# A nanobody against a NifU-like domain: design review

## The starting interface

The target was a NifU-like domain-containing protein from Pseudomonadota. All structures here were computed, and every statement about binding rests on a prediction for the interface, not a measurement.

Target sequence: MSHPPLDSEAGESAALDRIEPIPAESLPLVRDTIERLRPGVQRDGGDLELVAVQDNIVRLRLKGACVGCAMSAQTLGGVRRELVKVLGNPSVRVLPAP

Starting nanobody: EVQLLESGGGEVQPGGSLRLSCAASGFPVSTNLLSWYRQAPGKQREWVSVITPGGRILYAESVKGRFTISRDNAKNTLYLQMSSLRAEDTAVYYCTSFGVRGGVYIFSPQYWGQGTLVTVKP

A model of the two together, with the target as the first chain:
Amino acid sequence: MSHPPLDSEAGESAALDRIEPIPAESLPLVRDTIERLRPGVQRDGGDLELVAVQDNIVRLRLKGACVGCAMSAQTLGGVRRELVKVLGNPSVRVLPAP
Amino acid sequence: EVQLLESGGGEVQPGGSLRLSCAASGFPVSTNLLSWYRQAPGKQREWVSVITPGGRILYAESVKGRFTISRDNAKNTLYLQMSSLRAEDTAVYYCTSFGVRGGVYIFSPQYWGQGTLVTVKP
């Protein structure tokens, strides 16, 4: 269950720099989000595999045509933006898994 | 070897109740993140509920107030108590487990049961 960020204007600048771990109960939402994004990536000749989550970091394995190129950075950035949106957690990072 | 086996599905009238079970082997249910998912005919698999190792619980909005997830550590079994069942609850229900090691949640490989069919008939 996501919730809106706390919007205390004075405290928000400091709060926006904090690392917020992904709550364990949100992990099905992370998985479902990755699965929802896979068809678009597959249409472009690639694929995604969710490998691990620790704290604020989601590790994805990139497969196919997007491996090792500028498209892979764009793909990971797109996944991050979607996860930030669905989780309400701007500290989420998405990193490649080998 | 990790195994998950769902049971308890069947046919039920609207407003009725069923209790699903997911017997786990190869790991203690208390140490993993456990979830129920369901897949209705012609639809994508959707998340239903989760229980974390620490006992935190969350439900999909569509089942909140009607379904209860629980686990029995002594029997190494996950449960889903379903009540006030509706036609839209008709689906194959799956349990799944995500491993946890040293604060890291591992999704590859992900473990699923074979599923148990729930049919809500008029």
């Amino acid at each position: 269950m996501s919730h809106p960020p706390l919007d205390s204007e004075a405290g928000e600048s400091a709060a926006l720099d904090r690392i917020e771990p992904i709550p364990a109960e949100s992990l099905p939402l992370v998985r479902d989000t990755i699965e929802r994004l896979r068809p678009g990536v597959q249409r472009d000749g690639g694929d995604l595999e969710l490998v691990a989550v620790q704290d604020n970091i989601v590790r994805l394995r990139l497969k196919g045509a997007c491996v090792g190129c500028a498209m892979s950075a764009q793909t990971l950035g797109g996944v991050r933006r979607e996860l930030v949106k669905v989780l309400g957690n701007p500290s989420v990072r998405v990193l490649p898994a080998p | 070897e990790v195994q998950l086996l769902e049971s308890g599905g069947g046919e039920v009238q609207p407003g009725g109740s069923l209790r699903l079970s997911c017997a786990a082997s190869g790991f203690p249910v208390s140490t993993n993140l456990l979830s129920w998912y369901r897949q209705a005919p012609g639809k994508q698999r959707e998340w239903v509920s989760v229980i974390t190792p620490g006992g935190r619980i969350l439900y999909a909005e569509s089942v909140k107030g009607r379904f209860t997830i629980s686990r029995d550590n002594a029997k190494n079994t996950l449960y889903l108590q379903m009540s006030s069942l509706r036609a839209e609850d008709t689906a194959v229900y799956y349990c799944t487990s995500f491993g946890v090691r040293g604060g890291v949640y591992i999704f590859s490989p992900q473990y699923w049961g074979q599923g148990t069919l729930v049919t809500v008939k008029p």

The nanobody straddled a helix and a neighbouring strand. Its Leu33, Trp47, Val50 and Thr52 covered the target helix around Ala24, Glu25, Leu27 and Pro28, while its Arg56 formed a salt bridge with Glu25. Further along, binder Phe98 lay against target Arg31, and binder Tyr37 hydrogen-bonded to target Asp32. CDR3 followed the strand, with Tyr105 and Phe107 making backbone hydrogen bonds to target Val53 and Val51, respectively.

## The loops over the helix and strand

The mutant combining T52R, R56S, G102S and F107L was predicted to be strongly deleterious. It could not be placed reliably on the target. Losing the CDR2 salt bridge to target Glu25 and crowding the helix with Arg52 may both have contributed.

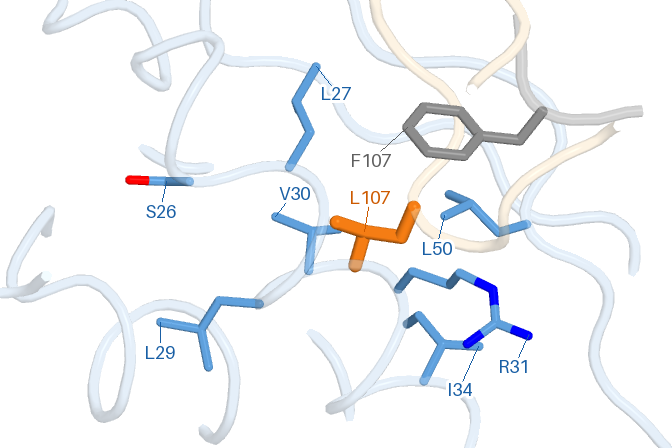
F107L overlaid on the parent pose near target Leu27 and Leu50, with the old side chain gray, the new one orange and target residues blue. Only one of the repeated predictions is pictured each time, with dashes for its possible hydrogen bonds; the discussion ignores those that don't recur across predictions.

With L33A, F98E and V104S, predicted affinity fell sharply, and no dependable binding geometry emerged. The original side chains had offered nonpolar surface to the target helix and Gln54. Glutamate might have paired with target Arg31, but any such benefit seemed outweighed.

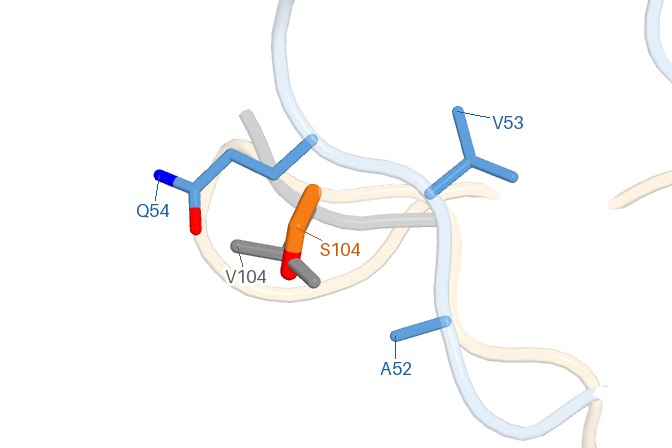
V104S beside target Ala52, Val53 and Gln54.

F98Y, Y105F and F107D, all in CDR3, were predicted to destabilize the complex greatly. The pose was uncertain, but aspartate put a charge where a ring had nestled against target Leu27 and Leu50, a plausibly costly exchange.

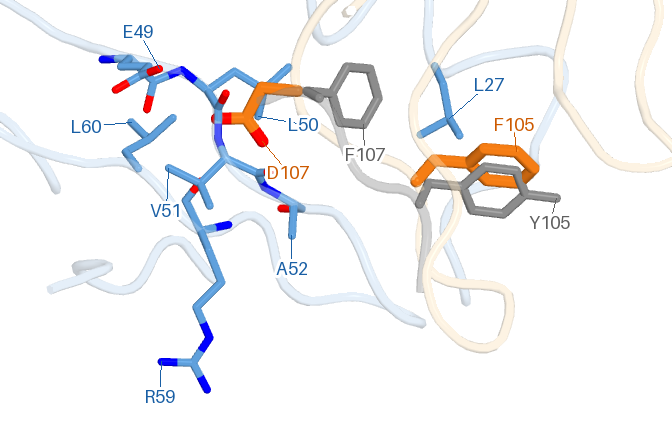
F107D and Y105F overlaid on the parent pose near target Leu27, Leu50 and Val51.

L33F, L58Y, Y105H and S108Y brought a large decrease in predicted affinity and left the orientation unresolved. Three contacting side chains grew, perhaps beyond the available space, while histidine offered target Ala24 and Leu27 a smaller, more polar ring.

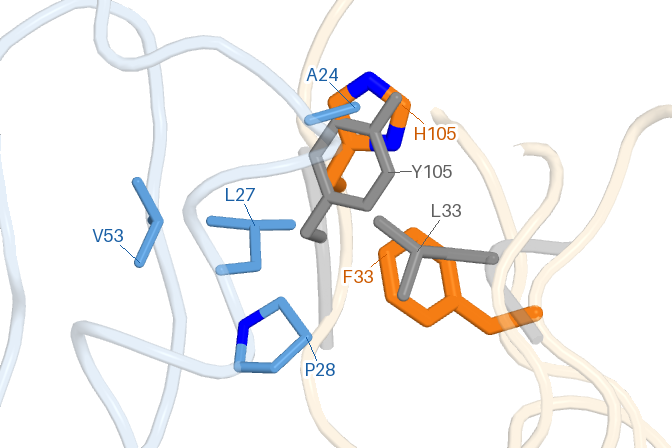
Y105H and L33F near target Ala24, Leu27 and Pro28.

## CDR3 and its neighbouring contacts

G99R and V104I were expected to enhance affinity. Ile104 rested against target Gln54 as valine had, and Arg99 made no lasting contact, but binder Phe98 now also reached target Leu27 and Pro28. Replacing a flexible glycine may have adjusted the loop, although neither substitution was tested alone. This mutant became the parent sequence.

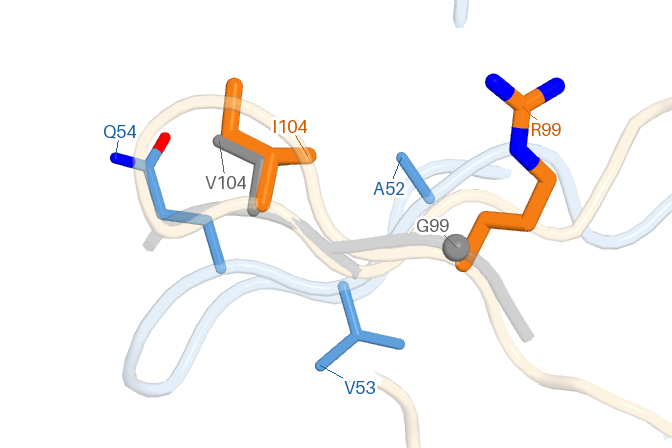
V104I and G99R, with target Ala52, Val53 and Gln54.

For N32Y, T52S, I104V and F107E, predicted affinity fell. Glu107 kept the backbone bond to target Val51 and formed a salt bridge with target Arg61, but it surrendered most of the ring's packing and approached the target's similarly charged Glu49. Binder Ser52 also lost the helix contacts made by threonine. The salt bridge apparently could not cover these costs.

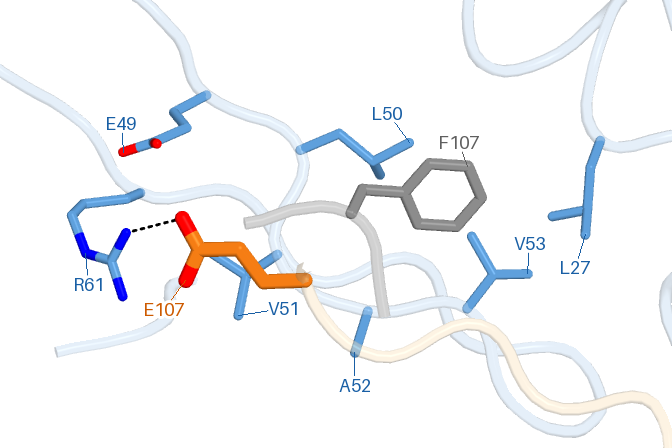
F107E among target Glu49, Val51 and Arg61.

The pair V50R and Q110W was expected to reduce affinity severely, and the model settled on no clear arrangement. Arginine was probably too large for valine's place against target Glu25 and Pro28, and tryptophan removed the glutamine that had hydrogen-bonded to target Arg31.

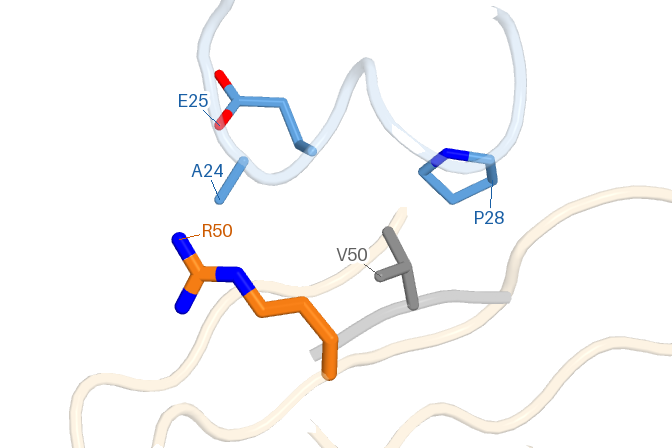
V50R near target Ala24, Glu25 and Pro28.

After R56K, F98Y and Y105N, predicted affinity dropped steeply, with no trustworthy pose. Lysine preserved the charge facing target Glu25, so likelier causes were the added hydroxyl at position 98 or the loss of the ring covering target Ala24 and Leu27.

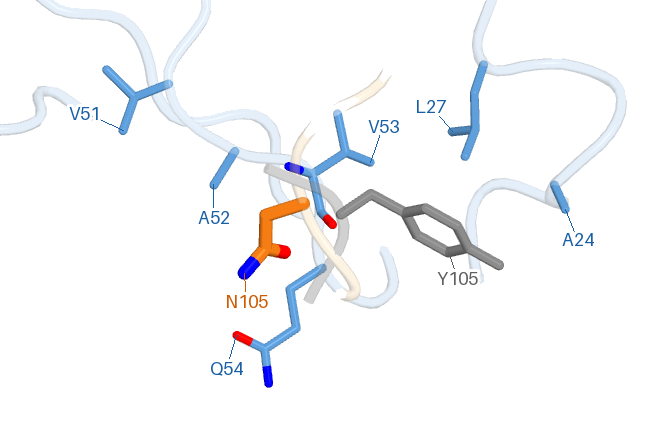
Y105N beside target Ala24, Leu27 and Val53.

## The edge of the target strand

V100K, I104V, I106Y and F107L were predicted to be beneficial. Tyr106 settled against target Ala52, which isoleucine had only grazed. Leu107 covered less than phenylalanine but retained contact with target Leu50 and the backbone bond to Val51. Binder Val104 still met target Gln54, and Lys100 had no steady partner. The tyrosine may have helped, though its effect was not isolated. All four substitutions entered the parent sequence.

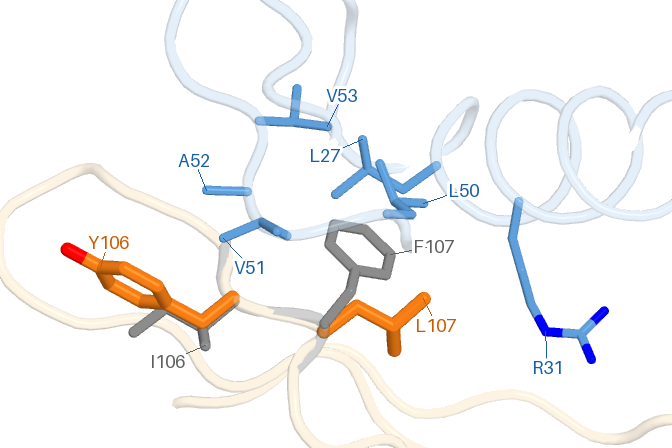
F107L and I106Y along target Leu50, Val51 and Ala52.

Combining Y105M with Y106A made predicted affinity fall a long way. No reliable complex was obtained, possibly because the loop lost both the ring facing target Ala24 and Leu27 and the ring facing target Ala52.

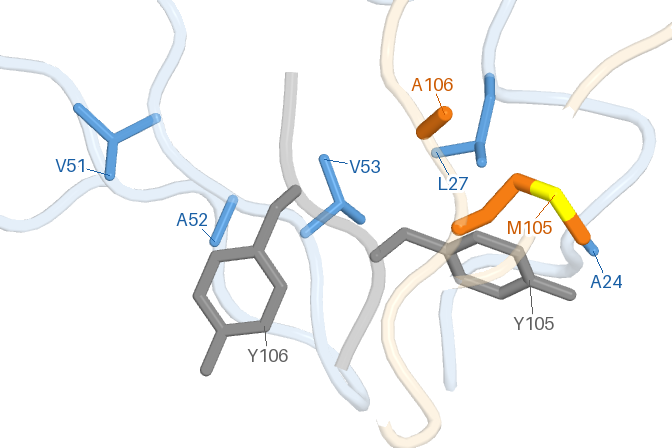
Y105M and Y106A near target Ala24, Leu27 and Ala52.

The S35T, V104L, Y105N and L107V mutant was predicted to destabilize the complex markedly. Its placement was uncertain, but the smaller side chains at 105 and 107 probably left the nonpolar surface around target Leu27 and Leu50 poorly covered.

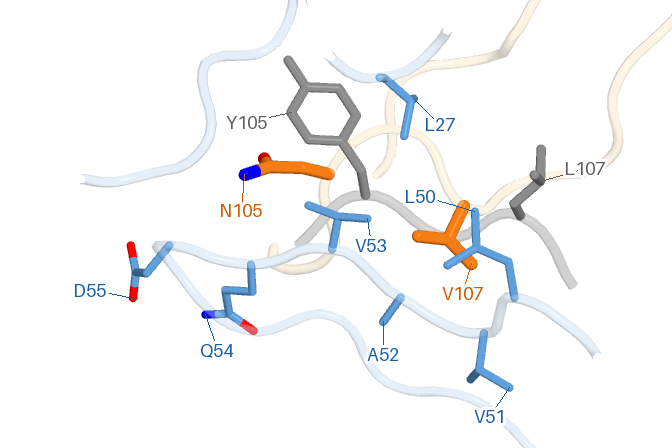
Y105N and L107V near target Leu27, Leu50 and Val53.

L58V, G102N, Y105S and S108K were predicted to be highly deleterious, yielding no convincing pose. Lysine could in principle have paired with target Glu49, the hydrogen-bond partner of binder Ser108, but losing the Tyr105 ring may have masked any gain.

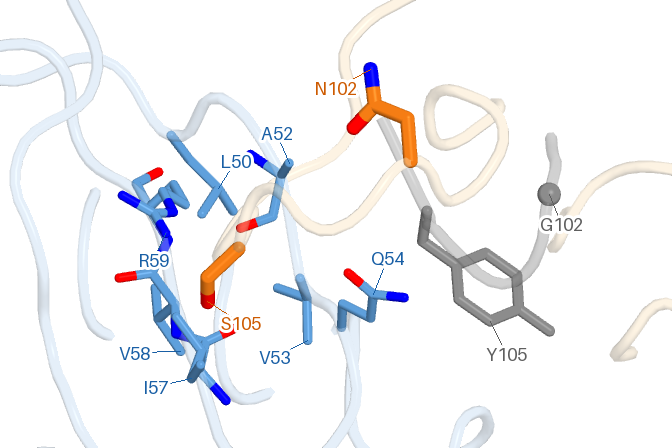
Y105S and G102N overlaid on the parent pose near target Ala52, Val53 and Gln54.

With L107P and S108F, predicted affinity decreased greatly. The geometry was unresolved, but chemistry suggested a reason: proline lacks the backbone NH used in strand pairing, here opposite target Val51, and phenylalanine cannot reproduce serine's hydrogen bond to target Glu49.

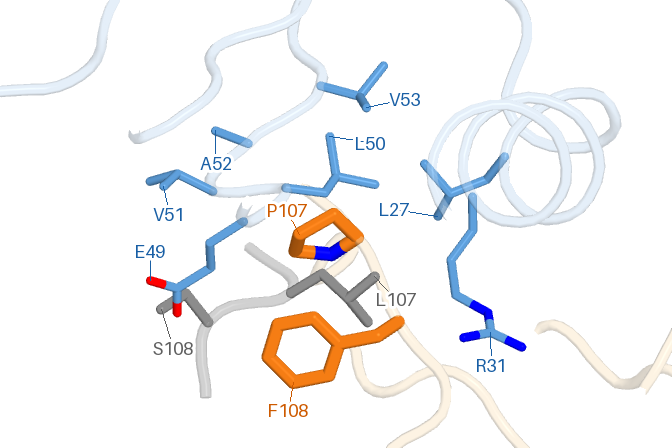
L107P and S108F beside target Glu49, Leu50 and Val51.

## The helix face and the adjoining strand

When R56T, L58S and F98I were introduced, predicted affinity rose substantially. Thr56 still touched target Glu25, without the salt bridge, and Ser58 only brushed it. Ile98 gave up target Leu27 but stayed against Arg31, which gained a hydrogen bond from binder Thr96. Meanwhile, binder Tyr106 lost its packing against target Ala52. A better fit around Arg31 may have outweighed these losses, though the contacts explained the size of the gain poorly. This mutant became the parent sequence.

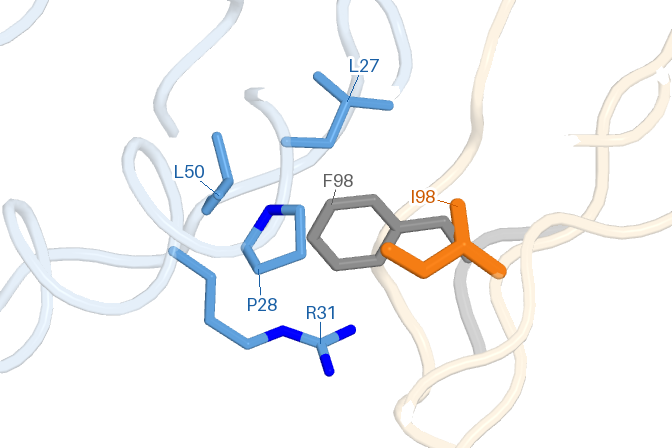
F98I near target Leu27, Pro28 and Arg31.

V50Y, T56L and V104M were expected to reduce affinity greatly, and the nanobody found no well-defined position. Each side chain grew. Tyrosine at 50, like arginine earlier, may have been too bulky to fit against target Glu25 and Pro28.

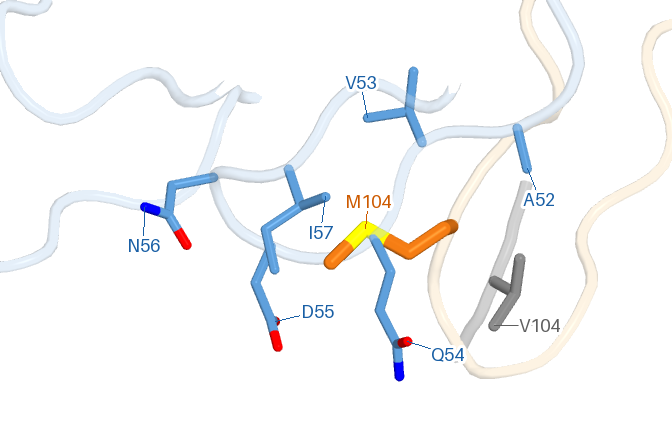
V104M overlaid on the parent pose near target Val53, Gln54 and Asp55.

S58L, I98L and L107E sent predicted affinity far lower. There was no dependable structure to inspect, but glutamate was presumably a poor replacement for a leucine lying against target Leu50, Ala52 and Val53.

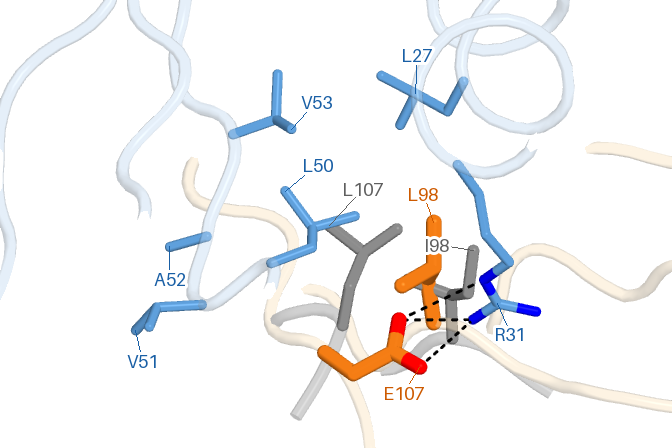
L107E and I98L near target Arg31, Leu50 and Val53.

Together, L33I, S58A, Y105S and S108I were predicted to be very deleterious, leaving the binding mode unclear. Binder Leu33 and Tyr105 had jointly covered target Ala24 and Leu27, so changing both, while removing the hydroxyl facing target Glu49, probably loosened helix and strand contacts alike.

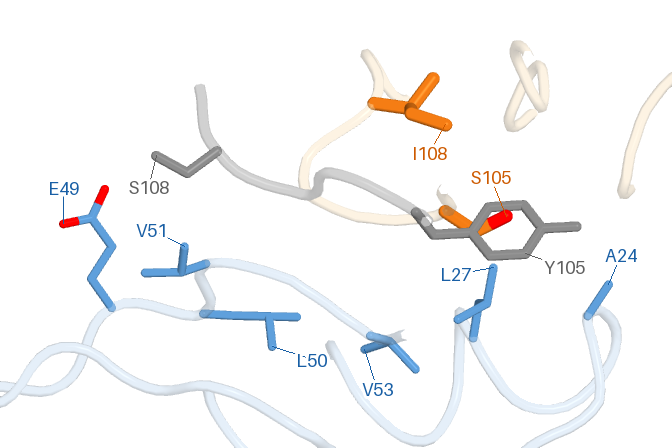
Y105S and S108I with target Ala24, Leu27 and Glu49.

For S58L, I98L and L107F, predicted affinity decreased sharply. Leu58 regained contact with target Glu25, and Phe107 spread across target Leu27 and the strand. However, Leu98 left target Arg31, the hydrogen bond from binder Thr96 disappeared, and binder Arg45 lay near that same positive charge. Broader packing elsewhere apparently did not compensate for the disturbance at Arg31.

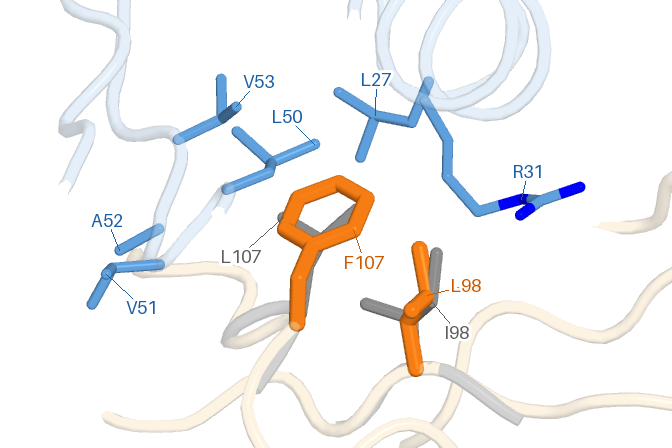
L107F and I98L among target Leu27, Arg31 and Leu50.

T56A, L107V and S108E were predicted to destabilize the complex strongly. Ala56 scarcely reached target Glu25, and Val107 lost target Ala52 and Val53. Glu108 formed a salt bridge with target Arg61 but sat near target Glu49, probably exchanging a hydrogen bond for repulsion. Binder Tyr37 and Thr96 also lost their hydrogen bonds to the helix, although Gln110 gained one.

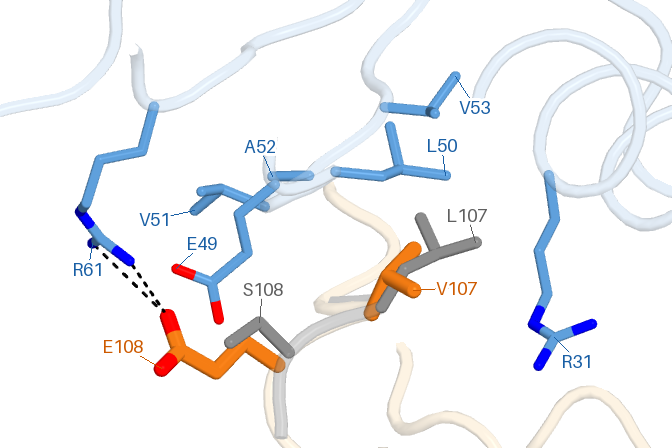
L107V and S108E near target Glu49, Leu50 and Arg61.

## The interface as a whole

The best design carried R56T, L58S, F98I, G99R, V100K, I106Y and F107L, and its predicted affinity was far above that of the starting nanobody. Its interface was modelled with confidence.

Final nanobody: EVQLLESGGGEVQPGGSLRLSCAASGFPVSTNLLSWYRQAPGKQREWVSVITPGGTISYAESVKGRFTISRDNAKNTLYLQMSSLRAEDTAVYYCTSIRKRGGVYYLSPQYWGQGTLVTVKP

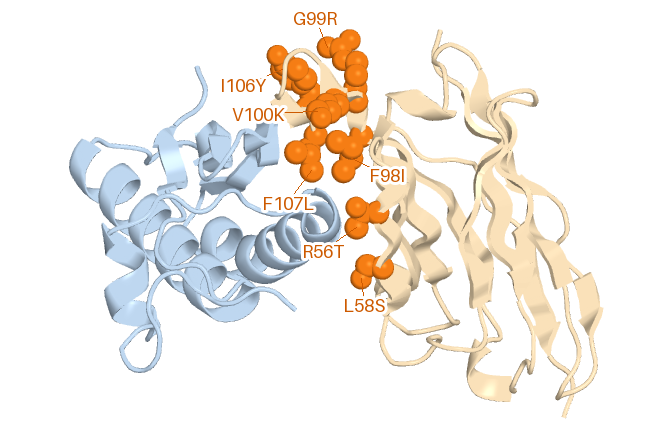
The final complex, with the target pale blue, the binder pale orange and side chains that differ from the start as orange spheres.

Because substitutions always came in groups, preferences at single positions remained inferences. Along the strand, the predictions favored backbone pairing from binder positions 105 and 107 to target Val53 and Val51. They favored tyrosine at 105 over target Ala24 and Leu27, leucine or phenylalanine at 107 against target Leu50, serine at 108 beside target Glu49, and valine or isoleucine at 104 against target Gln54.

On the helix, they favored modestly sized binder residues in Leu33, Val50 and Thr52, with Trp47 against target Pro28 and Tyr37 bonded to target Asp32. Target Arg31 was best served by binder Ile98, Thr96 and Trp112. Small polar residues sufficed at 56 and 58, with no salt bridge to target Glu25 required.

The predictions disfavored mutants that replaced Tyr105, put an acid, proline or valine at 107, placed leucine at 98, or added bulk or charge at 50 or 108.